The target is 6-carboxy-5,6,7,8-tetrahydropterin synthase from Myxococcia.

Target sequence: MFEVSVQTTISASHRLRGHQGKCEKLHGHNWRIEATAGREELDGLGMVVDFSIFRQMLKEATASFDHTDLNGLPEFERVNPSSENLARIVYERLRPRLARGGVRLLRVTVWETEGSAAVYHEEE

Starting nanobody, numbered sequentially along the chain: QVKLEESGGGLVQAGGSLRLSCAASGSIDDIFDMGWFRQAPGKEREFVADIFWASGLAYYADSVKGRFTIYRDNYKNTVYLQMNSLKPEDTAVYYCNAVDLGFTDEYWGQGTQVTVSS

Co-folded model of the target and the binder:
Amino acid sequence: MFEVSVQTTISASHRLRGHQGKCEKLHGHNWRIEATAGREELDGLGMVVDFSIFRQMLKEATASFDHTDLNGLPEFERVNPSSENLARIVYERLRPRLARGGVRLLRVTVWETEGSAAVYHEEE
Amino acid sequence: QVKLEESGGGLVQAGGSLRLSCAASGSIDDIFDMGWFRQAPGKEREFVADIFWASGLAYYADSVKGRFTIYRDNYKNTVYLQMNSLKPEDTAVYYCNAVDLGFTDEYWGQGTQVTVSS
Repeated sequence: MFEVSVQTTISASHRLRGHQGKCEKLHGHNWRIEATAGREELDGLGMVVDFSIFRQMLKEATASFDHTDLNGLPEFERVNPSSENLARIVYERLRPRLARGGVRLLRVTVWETEGSAAVYHEEE
Repeated sequence: QVKLEESGGGLVQAGGSLRLSCAASGSIDDIFDMGWFRQAPGKEREFVADIFWASGLAYYADSVKGRFTIYRDNYKNTVYLQMNSLKPEDTAVYYCNAVDLGFTDEYWGQGTQVTVSS
């Protein structure tokens, strides 16, 4: 299997309801979001997917989060805007788009800090 | 809510051209992308082409690259599929599709028949 990755960054504020600490107070992050896609057989140009297209898909799948208060978004009405939930939502947005072209979305990785990341993928 | 109406289908000889149109109405400001799928008799519906609403980038199935062009008219809220060098294998019902920015709603047109005779 061949894999390719693209990244984008969002800047947003959030709080984690019920955390009972400083994460329950509104604060901001610069999240780095990476999507990894794969194919068993490359396309006619020898690619998994064009990097510019893949990066644009990721940018558009994350655009509604950028420069927002995540807690005010419908996606986070009933779940906390944690890095784990952010990874899952971005994954769910991207997977159908890539699948249309025969490209498998393998995982979405969200770095909350340089040393701390959440990963979402479907079970095999 | 978004409503999609396709037009432009018909009968054409192999090697010919058609242009399909899909007019969107309703809550169109929330659209993420629009595109085309097709379904031939006895086959599963397959992806043809997609255009991202904000960027205007187009994405094509390998079977139509170089022959089909998708584009958008921002003033008419209409997406077009220019189909050139048509083959009998392109015979299908073509469906317009749209997805909103929240990825919670997906919209489909009723379909328009394209028939390519040899």

Every structure and every verdict on binding here comes from prediction rather than measurement.

## Candidate 1: Serine and methionine

What does F52→S/L57→M do in the binder's CDR2 loop?

Prediction: The modelled interface deteriorates. In the starting design, our initial reference, F52 rests on target M57 and E60, and L57 on target Q56. The candidate cannot be placed confidently, though serine may leave the nonpolar target M57 poorly covered.

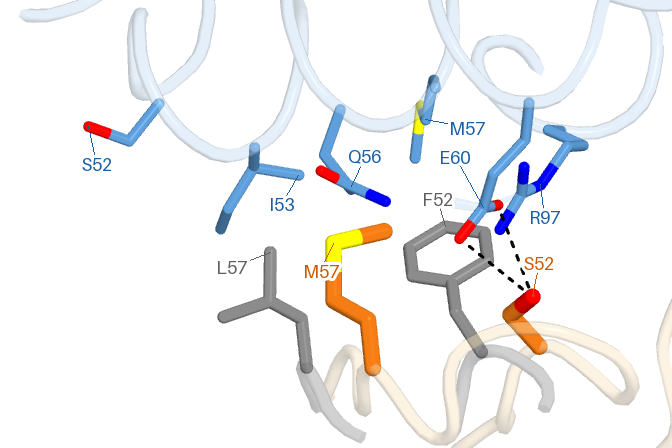
F52→S/L57→M near target Q56, M57 and E60, with old side chains gray, new ones orange and target residues blue. These views use one predicted model apiece and draw its polar contacts as dashes; only those that persist from model to model count as bonds in the text.

## Candidate 2: Rings in CDR3

How does the binder fare with N97→Y/L101→W?

Prediction: Its modelled interface deteriorates. Reference N97 hydrogen-bonds to target R100, while L101 grazes target R93. Two large rings may be hard to accommodate, but there is no reliable pose to check.

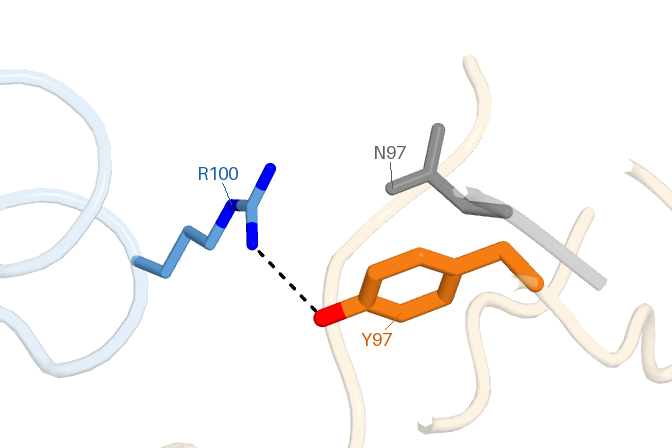
N97→Y beside target R100.

## Candidate 3: Neighbours in CDR2

What about A58→Y/Y59→V?

Prediction: The modelled interface deteriorates, and the binder's placement is uncertain. Reference A58 only brushes target I53, whereas Y59 lies across target I53, M57 and G101. Valine may be too short to span that patch.

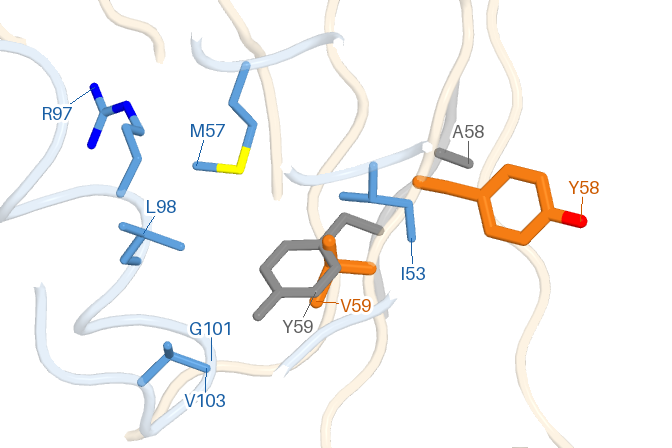
A58→Y/Y59→V with target I53, M57 and G101.

## Candidate 4: Across CDR1 and CDR3

What follows from F32→Y/V99→W/E106→Q?

Prediction: With these edits the modelled interface deteriorates. In the reference, F32 contacts target E60 and R97, V99 meets that same arginine, and E106 forms a salt bridge with target R100. Added bulk or lost charge could matter, but the new contacts are unresolved.

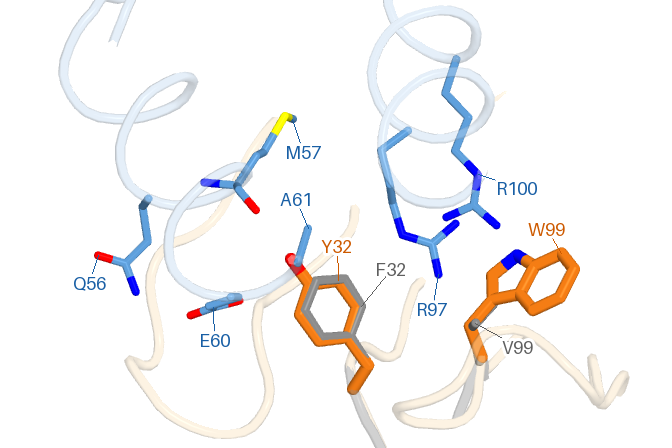
F32→Y/V99→W laid onto the reference pose, near target E60, R97 and R100.

## Candidate 5: A hydroxyl and an acid

How does CDR2 respond to F52→Y/A58→E?

Prediction: The modelled interface deteriorates, leaving no trustworthy pose. Binder F52 lies against target M57 and E60, with A58 at the edge of target I53. Both edits add polarity near nonpolar side chains, which may be costly.

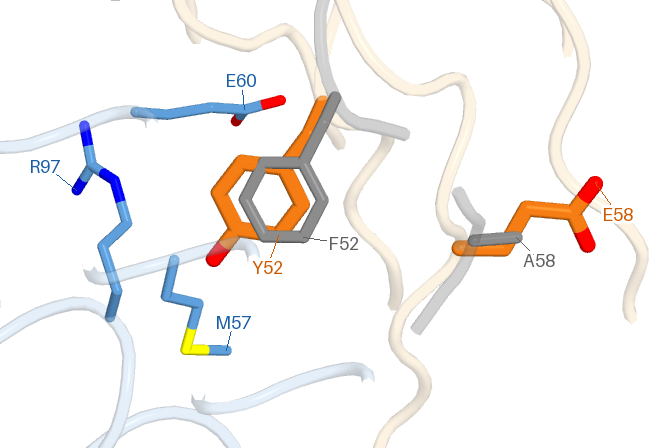
F52→Y/A58→E with target M57, E60 and R97.

## Candidate 6: Proline and histidine

What happens with D50→P/Y59→H in CDR2?

Prediction: Here the modelled interface deteriorates. Proline removes the acid that pairs with target R100, and histidine shrinks the ring covering target I53 and M57. Proline might also distort the backbone, though without a dependable pose the cause stays open.

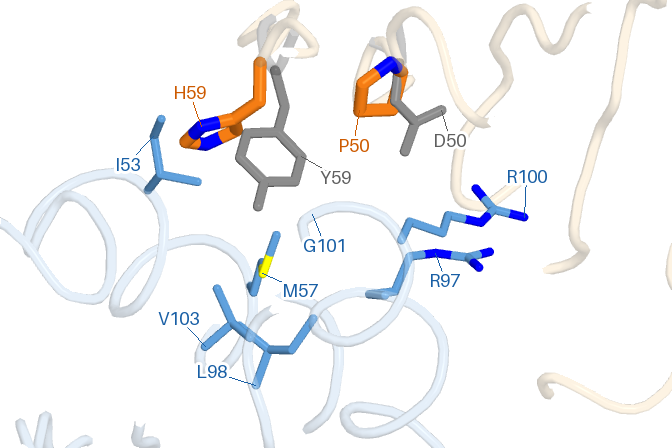
D50→P/Y59→H overlaid on the reference pose, near target I53, M57 and R100.

## Candidate 7: An edit in each CDR

Where does D33→E/A54→N/N97→E lead?

Prediction: The modelled interface holds roughly steady, and the reference stays. Binder E33 keeps the salt bridge to target R97, binder E97 turns a hydrogen bond with target R100 into a salt bridge, and position 54 still lacks a stable contact. The cost of stripping water from a charge may offset the new pairing.

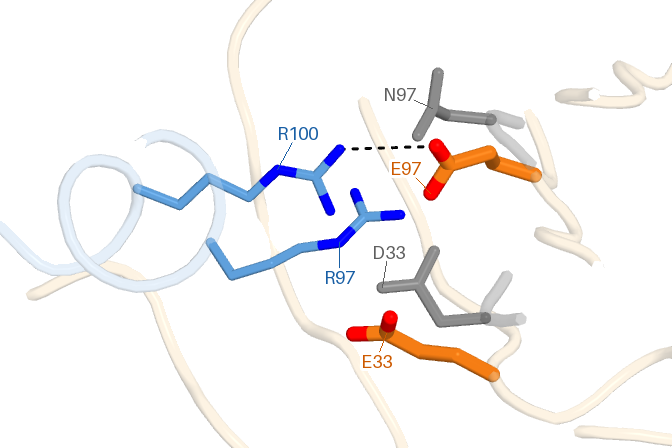
D33→E/N97→E beside target R97 and R100.

## Candidate 8: Aromatic swaps

What comes of Y59→F/V99→W?

Prediction: The modelled interface deteriorates, with no convincing pose. Binder Y59 loses only its hydroxyl over target I53, M57 and G101, while V99, against target R97, grows considerably. Candidate 4 also carries this tryptophan, suggesting crowding, but neither tests it alone.

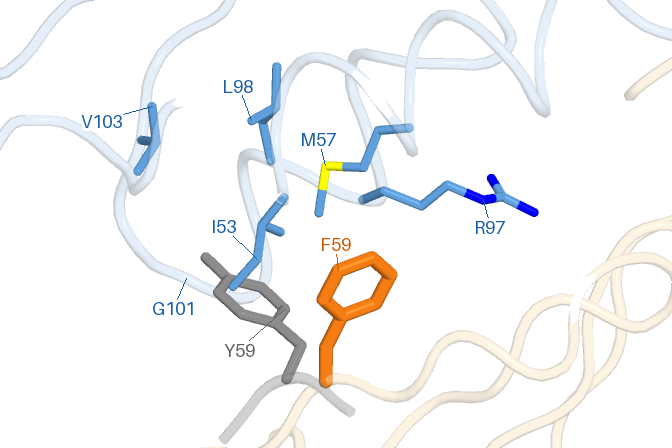
Y59→F among target I53, M57, L98 and G101.

## Candidate 9: Lysine and glycine

What is the effect of A54→K/D100→G, in CDR2 and CDR3?

Prediction: The modelled interface improves, making this the new reference. Neither position touches the target consistently, before or after, so direct contacts do not explain the gain. Glycine might let CDR3 settle differently.

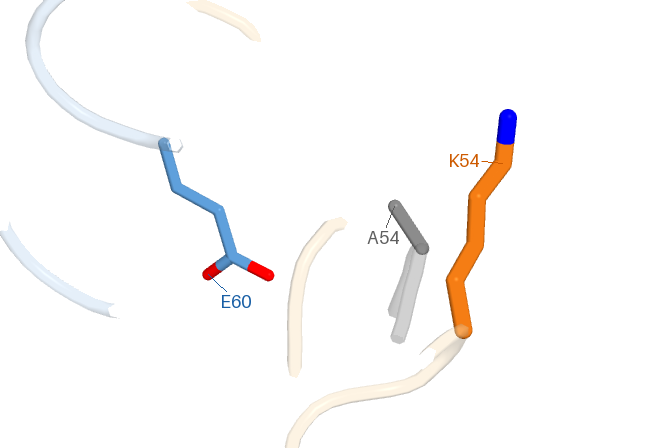
A54→K with target E60.

## Candidate 10: Smaller side chains

How does F32→G/S55→A play out in CDR1 and CDR2?

Prediction: The modelled interface improves, and both edits join the reference. Binder position 32 goes from packing against target E60 to skimming it, while position 55 goes from skimming target Q56 to packing against it. Binder Y59 loses its hydrogen bond to the backbone of target L98 and its contact with target G101. Less bulk may allow a fit that outweighs those losses.

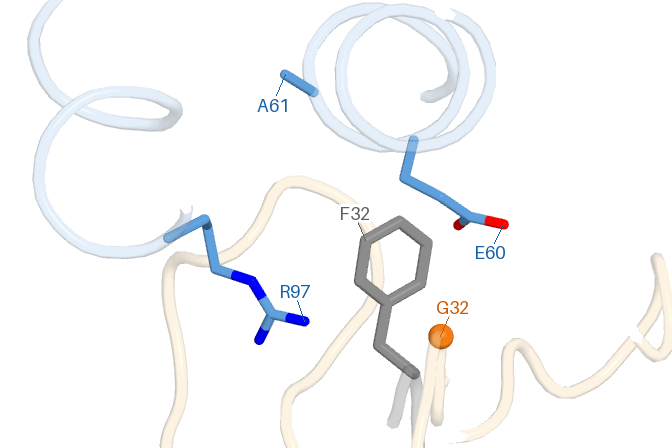
F32→G near target E60, A61 and R97.

## Candidate 11: Charges in CDR2

What does D50→E/Y59→K bring?

Prediction: The modelled interface deteriorates sharply. Reference D50 now pairs with target R97, and E50 reaches both that arginine and target R100. Binder K59 retains contact with target I53 and M57, but a charge may suit that nonpolar patch poorly. Binder D33 also ends up near target E60, a possible repulsion.

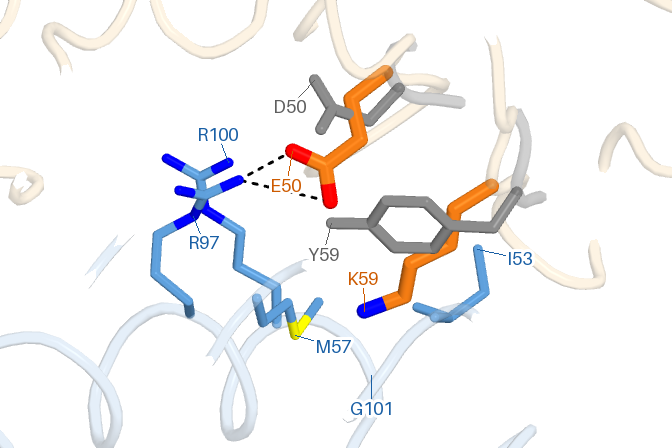
D50→E/Y59→K with target I53, M57, R97 and R100.

## Candidate 12: Leucine and alanine

How does F52→L/T104→A, in CDR2 and CDR3, compare?

Prediction: The modelled interface deteriorates. Binder L52 keeps target Q56 and M57 but trades target E60 for I53. Position 104 stays peripheral, brushing target E92 and P96 instead of R93. Binder D50 loses its bridge to target R97, and binder F103 leaves target E60 and A61. New framework contacts from binder F47 and D62 apparently do not compensate.

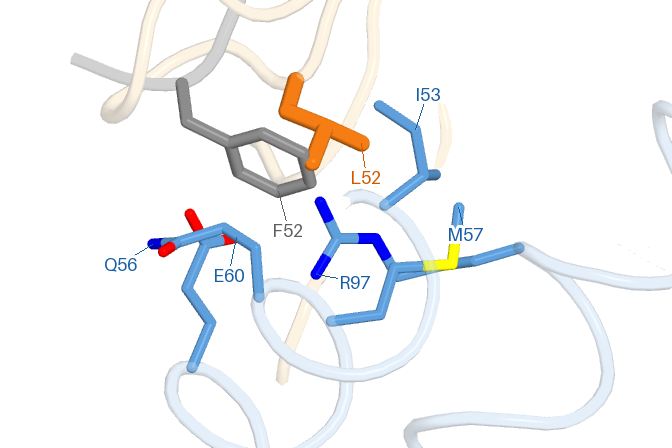
F52→L against target I53, Q56, M57 and E60.

## Candidate 13: Two amides

What changes with A55→N/F103→Q?

Prediction: This pair makes the modelled interface deteriorate. Binder N55 hydrogen-bonds to target Q56, but binder L57 loses its packing there. In CDR3, F103 spans target M57, E60, A61, R93 and R97, whereas glutamine keeps only R97. Losing that broad cover plausibly outweighs the hydrogen bond, and binder D33 again approaches target E60.

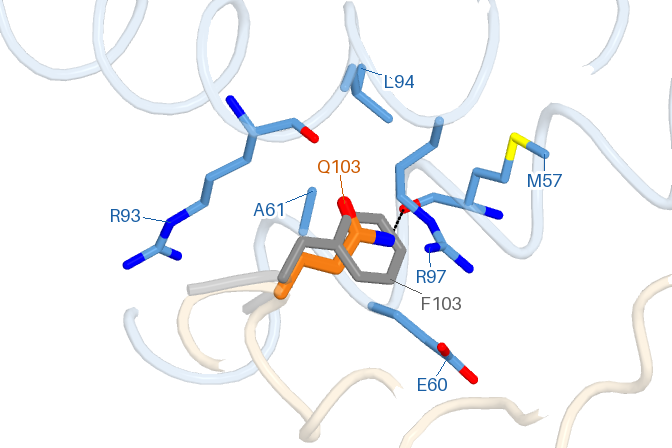
F103→Q amid target M57, E60, A61, R93 and R97.

## Candidate 14: Moving an aspartate

What results from D50→A/G102→D?

Prediction: The modelled interface is about unchanged, so the reference stands. Binder position 50 loses its bridge to target R97, and position 102 exchanges backbone hydrogen bonds with target E60 and R93 for a glancing contact with R93. Target R100 loses binder E106 but gains binder D33 and Y59 as partners, which may compensate.

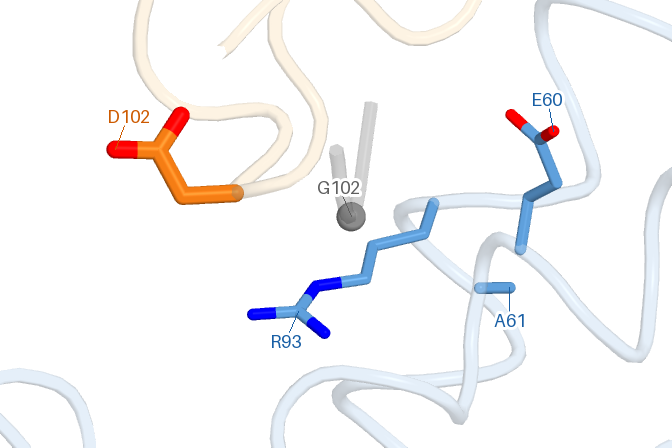
G102→D near target E60, A61 and R93.

## Candidate 15: Trading polarity

What does CDR2 make of D50→I/L57→E?

Prediction: The modelled interface deteriorates badly. Isoleucine cannot keep the salt bridge to target R97 and merely grazes target M57. Glutamate replaces leucine's packing on target Q56 with faint contacts to target S52, I53 and Q56. Since candidate 14 tolerates losing binder D50, that lost charge alone seems an incomplete explanation.

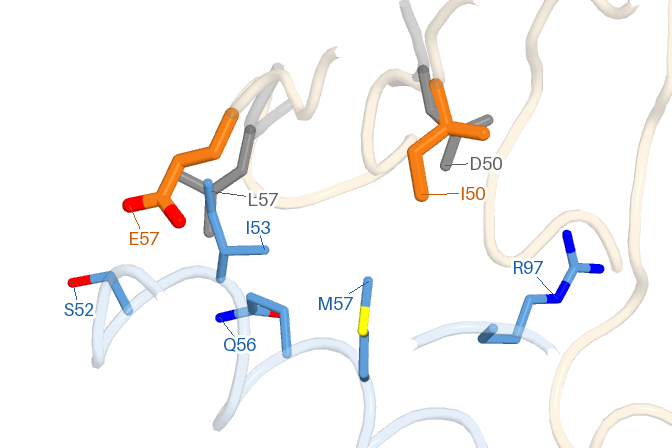
D50→I/L57→E with target I53, Q56, M57 and R97.

## Candidate 16: Leucines and a proline

How does F52→L/G102→L/T104→P turn out?

Prediction: The modelled interface improves greatly, and all three edits are kept. Binder L52 sits on target I53, Q56 and M57. Binder L102 loses the backbone hydrogen bond to target E60 but keeps the one to target R93 and adds packing there. Binder P104 settles onto target R93 and P96, where threonine only brushed R93. In CDR1, G32 gains a backbone hydrogen bond to target R97, and D33 presses against target R97 and R100.

Candidate 12 shares F52→L and the same lost contacts at binder D50 and F103, so the difference points to the two CDR3 edits together. Leucine may cover the arginine's hydrocarbon stem while proline steadies the loop.

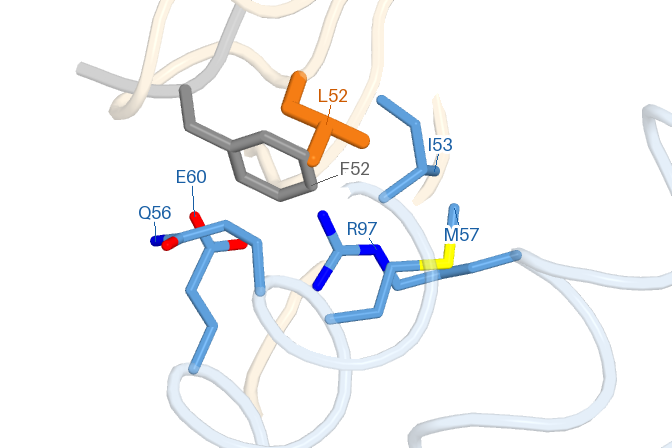
F52→L beside target I53, Q56, M57 and E60.

## What this target wants

Candidate 16 is the best overall, with a confident modelled interface that improves greatly on the start. It carries F32→G/F52→L/A54→K/S55→A/D100→G/G102→L/T104→P.

Final sequence: QVKLEESGGGLVQAGGSLRLSCAASGSIDDIGDMGWFRQAPGKEREFVADILWKAGLAYYADSVKGRFTIYRDNYKNTVYLQMNSLKPEDTAVYYCNAVGLLFPDEYWGQGTQVTVSS

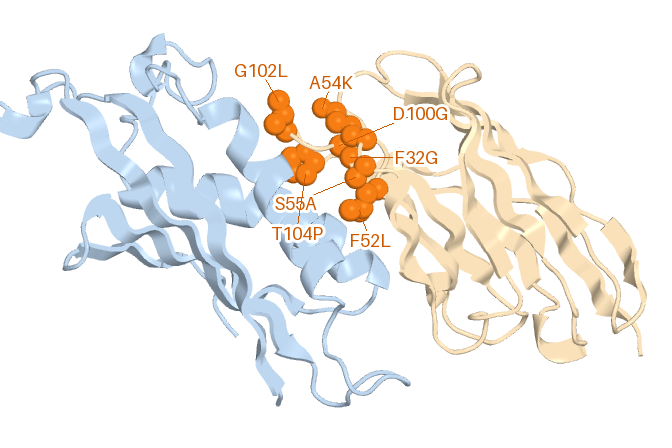
The final complex, with the target pale blue, the binder pale orange and side chains that differ from the start as orange spheres.

The predictions favor pairing the charges of the target's helical arginines and packing against their long side chains. Binder acids D33 and D50 bridge to target R97 and R100 respectively, supported by hydrogen bonds from the binder's G32 backbone and N97. Nonpolar binder residues F37, F47 and V99 flank target R100, while binder L102 and P104 cover target R93. At target I53, Q56 and M57, the favored design presents small to medium nonpolar side chains: L52, A55 and L57.

The predictions disfavor combinations that put charge at binder positions 57 to 59, serine or tyrosine at 52, glutamine at 103, or large rings at 97 and 99. These edits all come with others, so individual blame is tentative. Extra salt bridges do not guarantee a better modelled interface, and the largest predicted gain comes with added nonpolar packing from CDR3.